# Design review: a nanobody against ATP synthase F1 subunit epsilon

The target is ATP synthase F1 subunit epsilon.

Target sequence: MLVNIINLEKIIYSDETDEAVLPGREGQLTILPHHAPLITLLKKGKIKLRKKGEERLFEIDEGILEVNPKEVNILVTLPANAAH

Starting nanobody sequence: QVQLVESGGALVQPGGSLRLSCAASGFTSSMSSMRWYRQAPGKEREWVAGILTAIGKASYEDSVKGRFTISRDDARNTVYLQMNSLKPEDTAVYYCAKAEFSRGRRPTEYWGQGTQVTVSS

All structures and outcomes here are computed predictions, and none has been confirmed by experiment.

## CDR2 and CDR1 at the target's Asn7–Lys10 loop

The G50W substitution in CDR2 greatly reduces predicted affinity compared with the starting design. The binder's Gly50 only grazes target Leu8, and with tryptophan there the nanobody cannot be placed on the target with confidence. A likely reason is that the absence of a side chain leaves room for the target loop, room that an indole ring would take up. Gly50 stays.

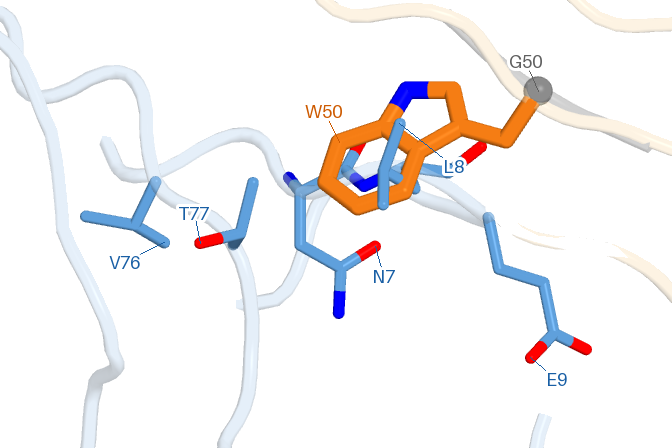
G50W laid onto the earlier design's pose, with the old side chain in gray, the new one in orange and target Asn7, Leu8, Glu9, Val76 and Thr77 in blue. These views use one predicted model apiece and draw its polar contacts as dashes; some don't hold up in repeat predictions, and the text doesn't count them.

Introduced into the starting design, R35D in CDR1 is a major setback for predicted binding. The binder's Arg35 hydrogen-bonds to the backbone of target Asn7 and Glu9 and rests against Glu9 and Lys10. The variant has no reliable bound arrangement to inspect. Aspartate is much shorter, cannot donate those hydrogen bonds and would bring a negative charge close to target Glu9, any of which could contribute. Arg35 is retained.

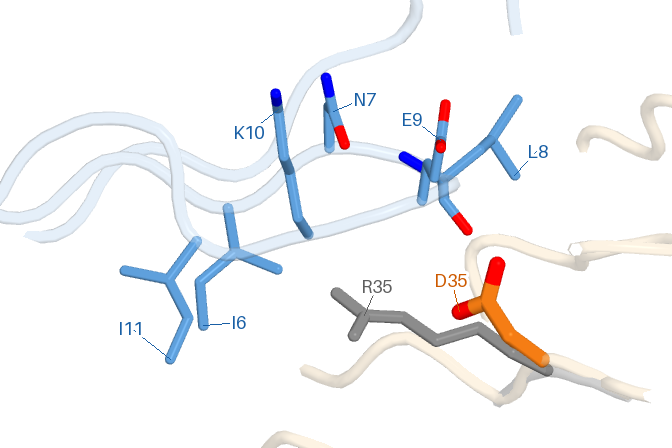
R35D laid onto the earlier design's pose, with target residues Ile6 through Ile11.

## The CDRs around target Lys70 and Ile6–Leu8

Variant R103T in CDR3 is predicted to preserve affinity. The binder's Arg103 has only glancing contact with target Asn68, Lys70 and Glu71, while threonine settles against Lys70. Neither length nor positive charge appears necessary at this position. With no clear gain, the starting design remains the best design so far.

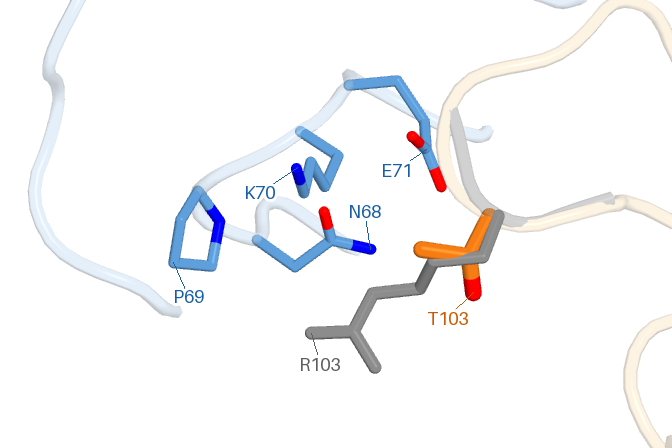
R103T beside target Asn68, Pro69, Lys70 and Glu71.

S33G in CDR1 seems to hurt binding in the prediction and is set aside. The binder's Ser33 hydrogen-bonds to the backbone of target Asn7, whereas the placement of the glycine variant is uncertain. Glycine removes the hydroxyl and makes the backbone more flexible, so the cost may come from the missing bond, a looser CDR1 or both.

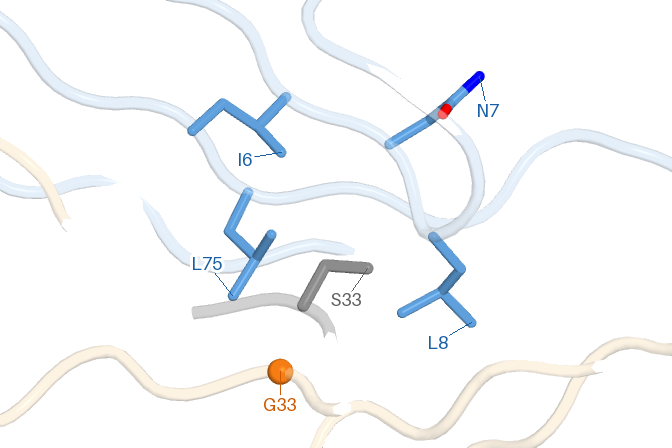
S33G with target Ile6, Asn7, Leu8 and Leu75.

If the binder undergoes G50F in CDR2, its complex with the target is expected to form far less readily. As with tryptophan, the light touch of glycine on target Leu8 gives way to a complex that cannot be modelled reliably. Both aromatic replacements point to a shortage of space, although smaller side chains are untested. Gly50 again stays.

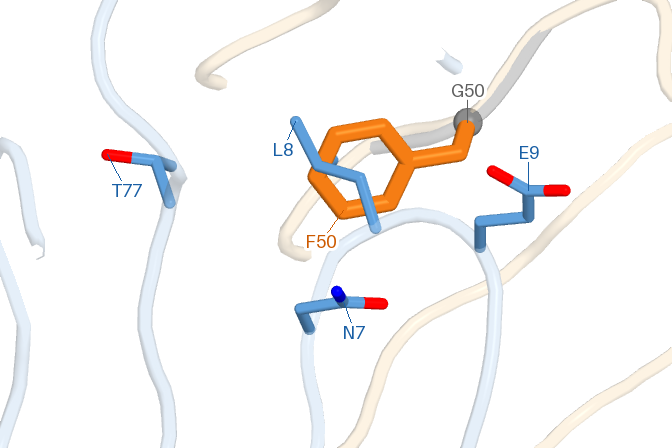
G50F laid onto the earlier design's pose, with target Asn7, Leu8, Glu9 and Thr77.

The binder bearing A99S in CDR3 is predicted to hold the target about as well as the best design so far. Its Ala99 lies against target Ile6. Serine keeps that contact and adds target Ile11, while the binder's Arg35 picks up target Leu8. The added contacts bring no clear benefit, perhaps because a hydroxyl gains little among aliphatic side chains, and the mutation is not carried forward.

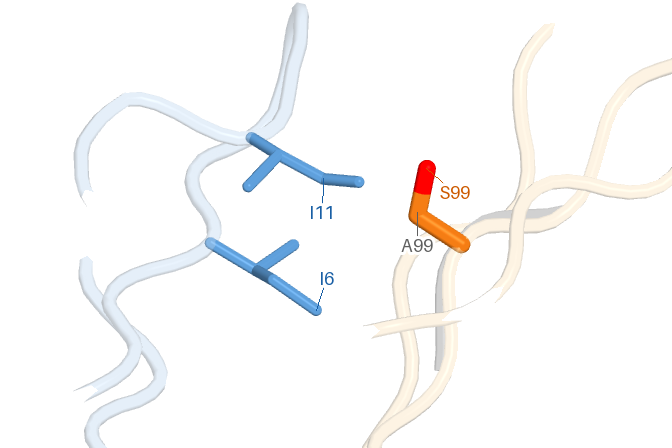
A99S next to target Ile6 and Ile11.

## CDR3 along target Glu71, Ile11 and Ser14

The S102R substitution in CDR3 enhances predicted affinity for the target. Serine and arginine alike only brush target Glu71, but the binder's Met31 in CDR1 gains contacts with target Glu66 and Asn73. Longer-range attraction to Glu71 or a small shift in how the loops sit could be responsible, though no salt bridge appears at the mutated position. S102R is carried forward in the new best design so far.

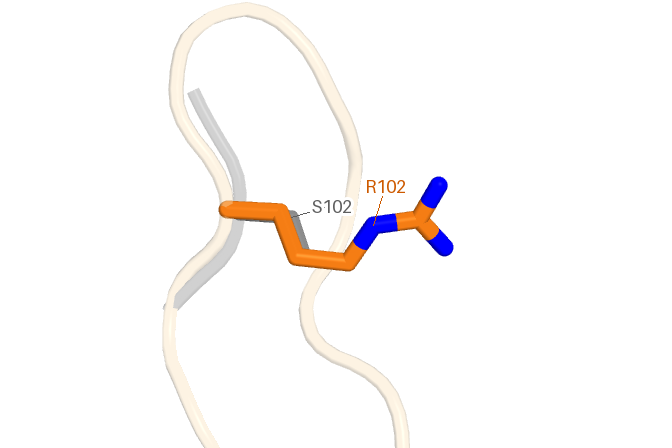
S102R, with no target residue close enough to be drawn.

Made in that design, R102N is a setback for modelled binding. Asparagine has the same marginal contact with target Glu71, and the binder's Arg106 even gains a hydrogen bond to target Ser14, so the contacts do not explain the loss. Arginine ranks above both neutral polar residues at position 102, which is consistent with a role for its charge, and it is kept.

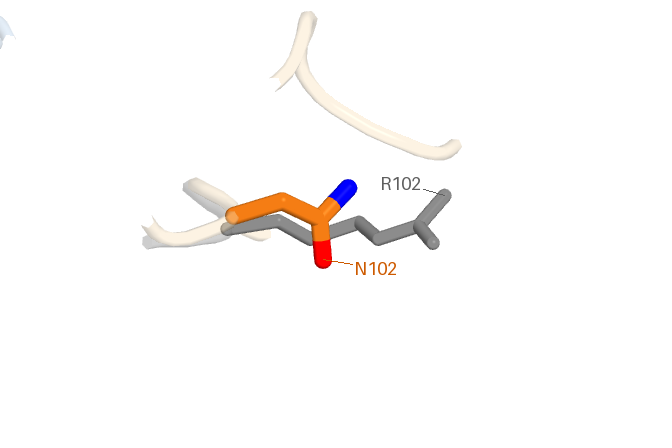
R102N, with no target residue near enough to appear.

Variant E109A in CDR3 is computed to lower affinity and is dropped. The binder's Glu109 leans on target Ile11, whereas alanine makes no consistent contact with the target. The binder's Ala99 also loses target Ile6. Glutamate may be useful for its reach, since its methylene groups can cover a hydrophobic neighbour that a single methyl cannot.

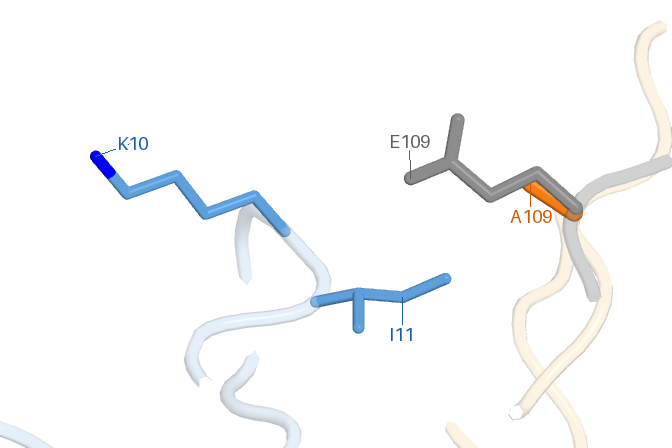
E109A with target Lys10 and Ile11.

R105G in CDR3 appears to hurt predicted binding. Both arginine and glycine only skim target Leu2, Asn4 and Glu71, so the local contacts say little, although the binder's Met31 loses target Glu66. Less positive charge near Glu71 or a more mobile CDR3 could account for the result. Arg105 remains.

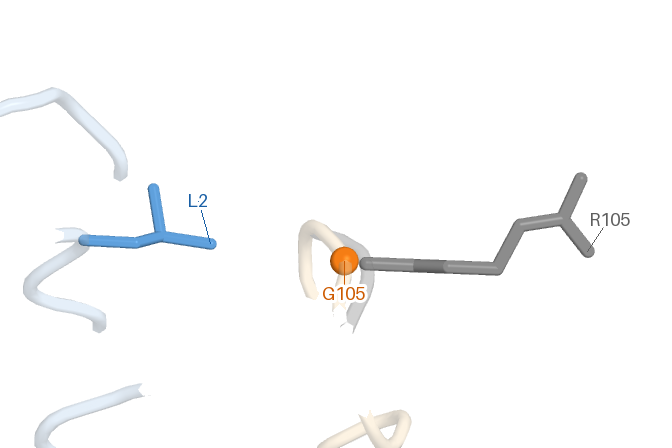
R105G near target Leu2.

With R106Y in CDR3, the complex is expected to form much less readily. The binder's Arg106 lies against target Ser14 and hydrogen-bonds to its backbone. Tyrosine still touches Ser14 and adds target Leu2, but the hydrogen bond disappears, and the binder's Met31 loses target Asn73. Aromatic contact seems a poor exchange for a flexible donor that can reach the backbone of this strand, so Arg106 is retained.

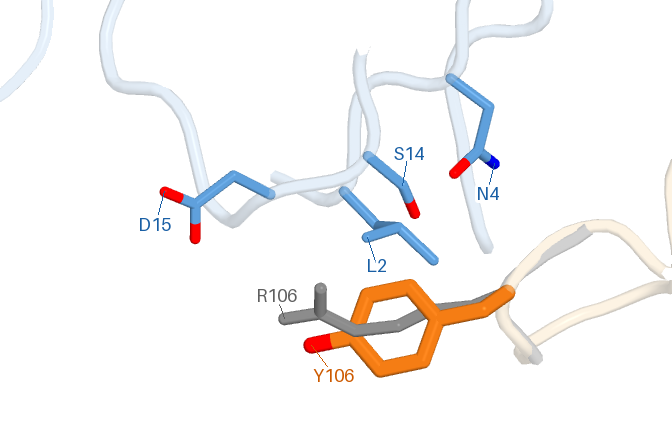
R106Y among target Leu2, Asn4, Ser14 and Asp15.

## The hydrophobic surface at target Ile6, Ile11 and Leu75

The binder bearing S32I in CDR1 is predicted to hold the target less well than the best design so far. Serine makes only slight contact with target Leu75, and isoleucine does no more despite its hydrophobic bulk. The contacts leave the loss unexplained, though a β-branched side chain might disturb the shape of CDR1. Ser32 stays.

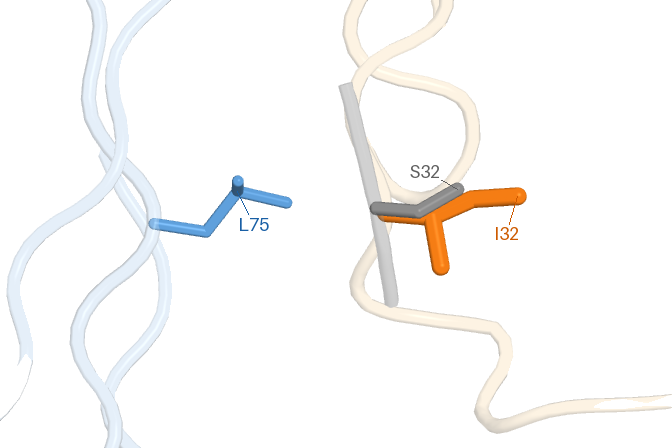
S32I beside target Leu75.

The P107E substitution in CDR3 sharply reduces predicted affinity and is rejected. The binder's Pro107 nestles against target Asn4, Ile6 and Ile11, while the glutamate variant yields no trustworthy bound structure. Proline offers a compact nonpolar ring and restrains the loop. Glutamate probably forfeits both advantages while putting a charge against the target's isoleucines.

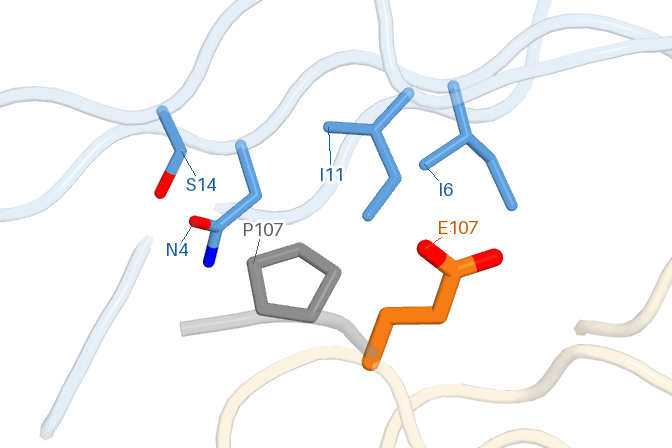
P107E with target Asn4, Ile6, Ile11 and Ser14.

Introduced into CDR2, L52R is a step backward for predicted binding. The binder's Leu52 fits against target Leu8, Leu75, Val76 and Thr77. Arginine keeps only Leu75 from that group, hydrogen-bonding to its backbone, and forms a salt bridge with target Glu62. Elsewhere in the binder, Lys57 gains a salt bridge with target Asp61, but Met31 loses target Leu75 and Ser33 loses its bond to the target's Asn7 backbone. The new charge pairs apparently fail to repay the lost nonpolar fit and the disturbance to CDR1, and Leu52 is kept.

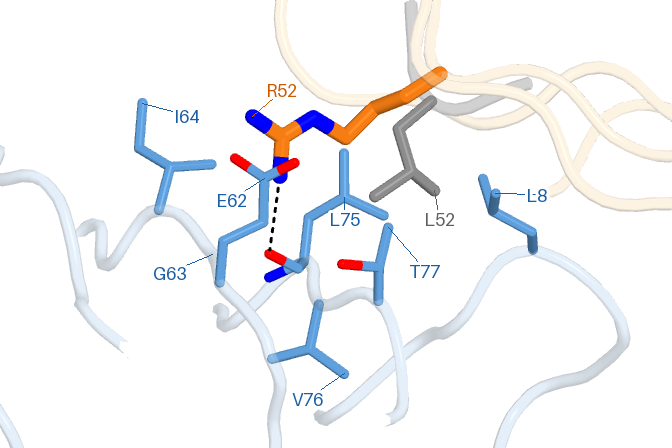
L52R with target Leu8, Glu62 through Ile64, and Leu75 through Thr77.

Variant T108V in CDR3 is predicted to enhance affinity. Threonine and valine both just graze target Ile11, and the binder's Arg35 loses its hydrogen bond to the target's Asn7 backbone, so the contacts do not account for the gain. Replacing a hydroxyl with a methyl preserves the branched shape and may better suit the nonpolar surroundings or the loop's conformation. T108V joins S102R in the best design so far.

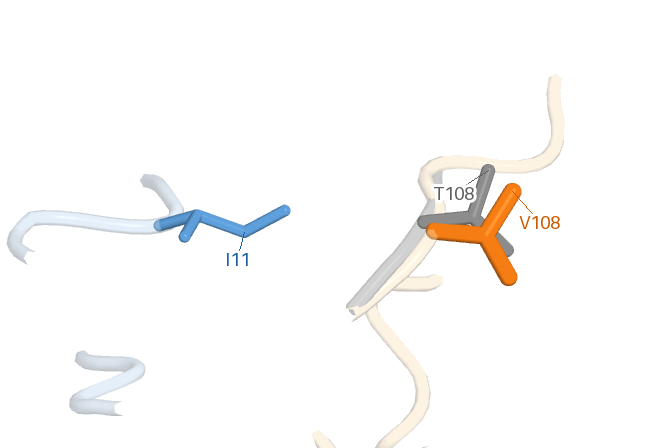
T108V next to target Ile11.

F101L in CDR3 looks very damaging to modelled binding. The binder's Phe101 spans two target strands, touching Asn4 and Ile6 on one and Asn73, Ile74 and Leu75 on the other. Leucine holds only Ile6 and Asn73, and the binder's Met31 also loses target Asn73. Hydrophobicity alone seems insufficient here, with the broad, flat ring covering surface that leucine leaves open. Phe101 stays.

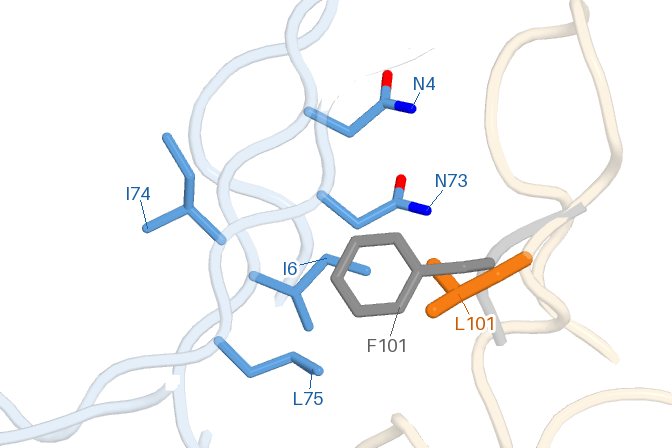
F101L against target Asn4, Ile6, Asn73, Ile74 and Leu75.

## CDR2 near target Asp61 and Glu62, and CDR1 near Leu75

If the binder takes on K57S in CDR2, the complex is expected to form about as readily. Its Lys57 rests on target Glu62 and Thr77 and makes a salt bridge with Glu62. Serine replaces these with a hydrogen bond to the same glutamate. The salt bridge appears dispensable when another polar contact takes its place, perhaps because water competes for the charged groups. The mutation is not adopted.

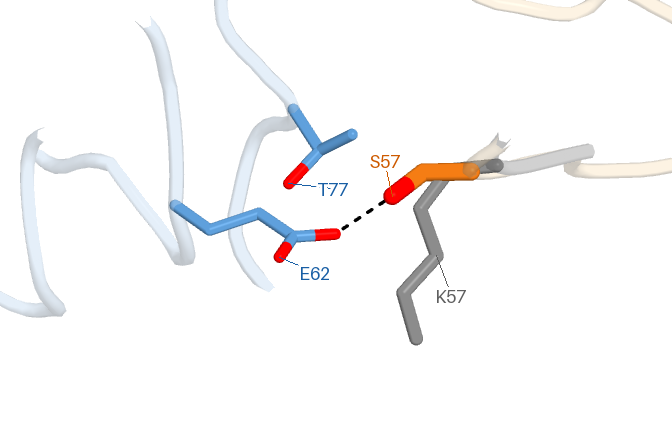
K57S with target Glu62 and Thr77.

The binder bearing S59R in CDR2 is predicted to hold the target more tightly than the best design so far. In that design, Ser59 scarcely reaches target Leu8. Arginine lies against Leu8, forms a salt bridge with target Asp61 and hydrogen-bonds to the backbone of target Leu78. Its aliphatic stem and charged tip seem well matched to this mixed surface, enough to outweigh the contacts lost between binder Met31 and target Asn73 and between binder Ile55 and target Gly63. S59R is carried forward with S102R and T108V.

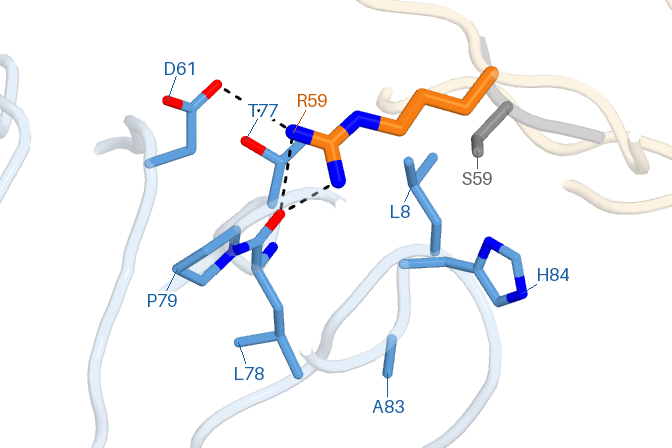
S59R among target Leu8, Asp61, Thr77, Leu78, Pro79, Ala83 and His84.

The S32F substitution in CDR1 is about neutral for predicted affinity and is not kept. Like serine, phenylalanine only brushes target Leu75. Elsewhere, binder Ala54 gains contact with target Ile64, and binder Glu109 hydrogen-bonds to the backbone of target Ile11, without clear benefit. Since a large ring is tolerated, size alone is unlikely to explain the loss with isoleucine. Branching may matter, though the two mutations are made in different backgrounds.

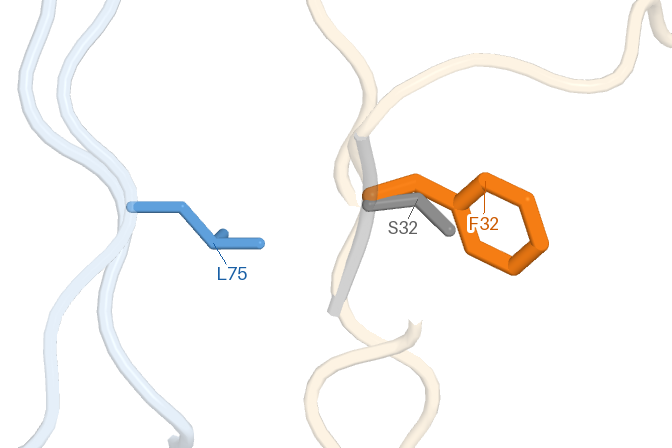
S32F beside target Leu75.

## The whole interface

The best design overall combines S59R, S102R and T108V. Its predicted binding ranks far above that of the starting design, and its interface is modelled with confidence.

Final sequence: QVQLVESGGALVQPGGSLRLSCAASGFTSSMSSMRWYRQAPGKEREWVAGILTAIGKARYEDSVKGRFTISRDDARNTVYLQMNSLKPEDTAVYYCAKAEFRRGRRPVEYWGQGTQVTVSS

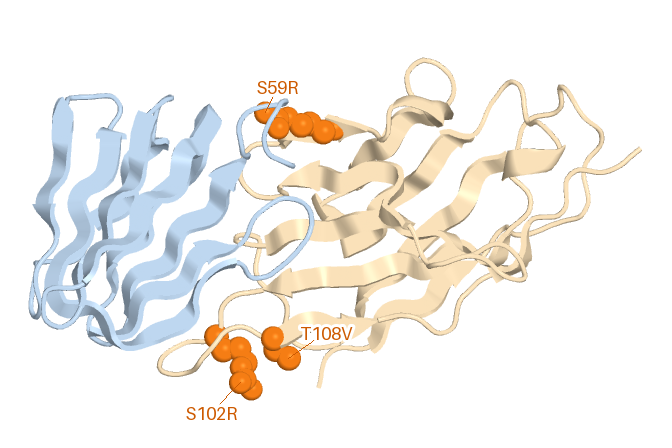
The whole final complex, with the target in pale blue, the binder in pale orange and the side chains that differ from the start (S59R, S102R and T108V) as orange spheres.

The predictions favor a binder that covers the target's hydrophobic surface with closely fitting side chains. That means an aromatic Phe101 across the strands bearing target Ile6 and Leu75, a compact Pro107 against target Ile6 and Ile11, and a nonpolar Leu52 between target Leu8 and Leu75–Thr77. Beside target Ile11, glutamate is preferred to alanine at binder position 109, and valine to threonine at 108.

They also favor hydrogen bonds to the target's backbone. In the final design, binder Ser33 reaches target Asn7, Arg35 reaches target Glu9 and Arg106 reaches target Ser14, and the replacement tried at each lowers predicted binding. The framework's Tyr37 and Trp47 bond to the backbone of target Glu9 and Leu8, although no mutation tests their importance. Arginine is favored at binder position 59, where it combines a backbone bond with a salt bridge to target Asp61. It is also preferred at 102 and 105 near target Glu71, for less certain reasons.

There is some latitude in the binder, since S32F, K57S, A99S and R103T each leave predicted binding about unchanged. The predictions argue against aromatic bulk at position 50, acidic residues at 35 or 107, glycine at 33 or 105, isoleucine at 32, leucine at 101 and tyrosine at 106. They also disfavor giving up the nonpolar fit of Leu52 in exchange for a salt bridge.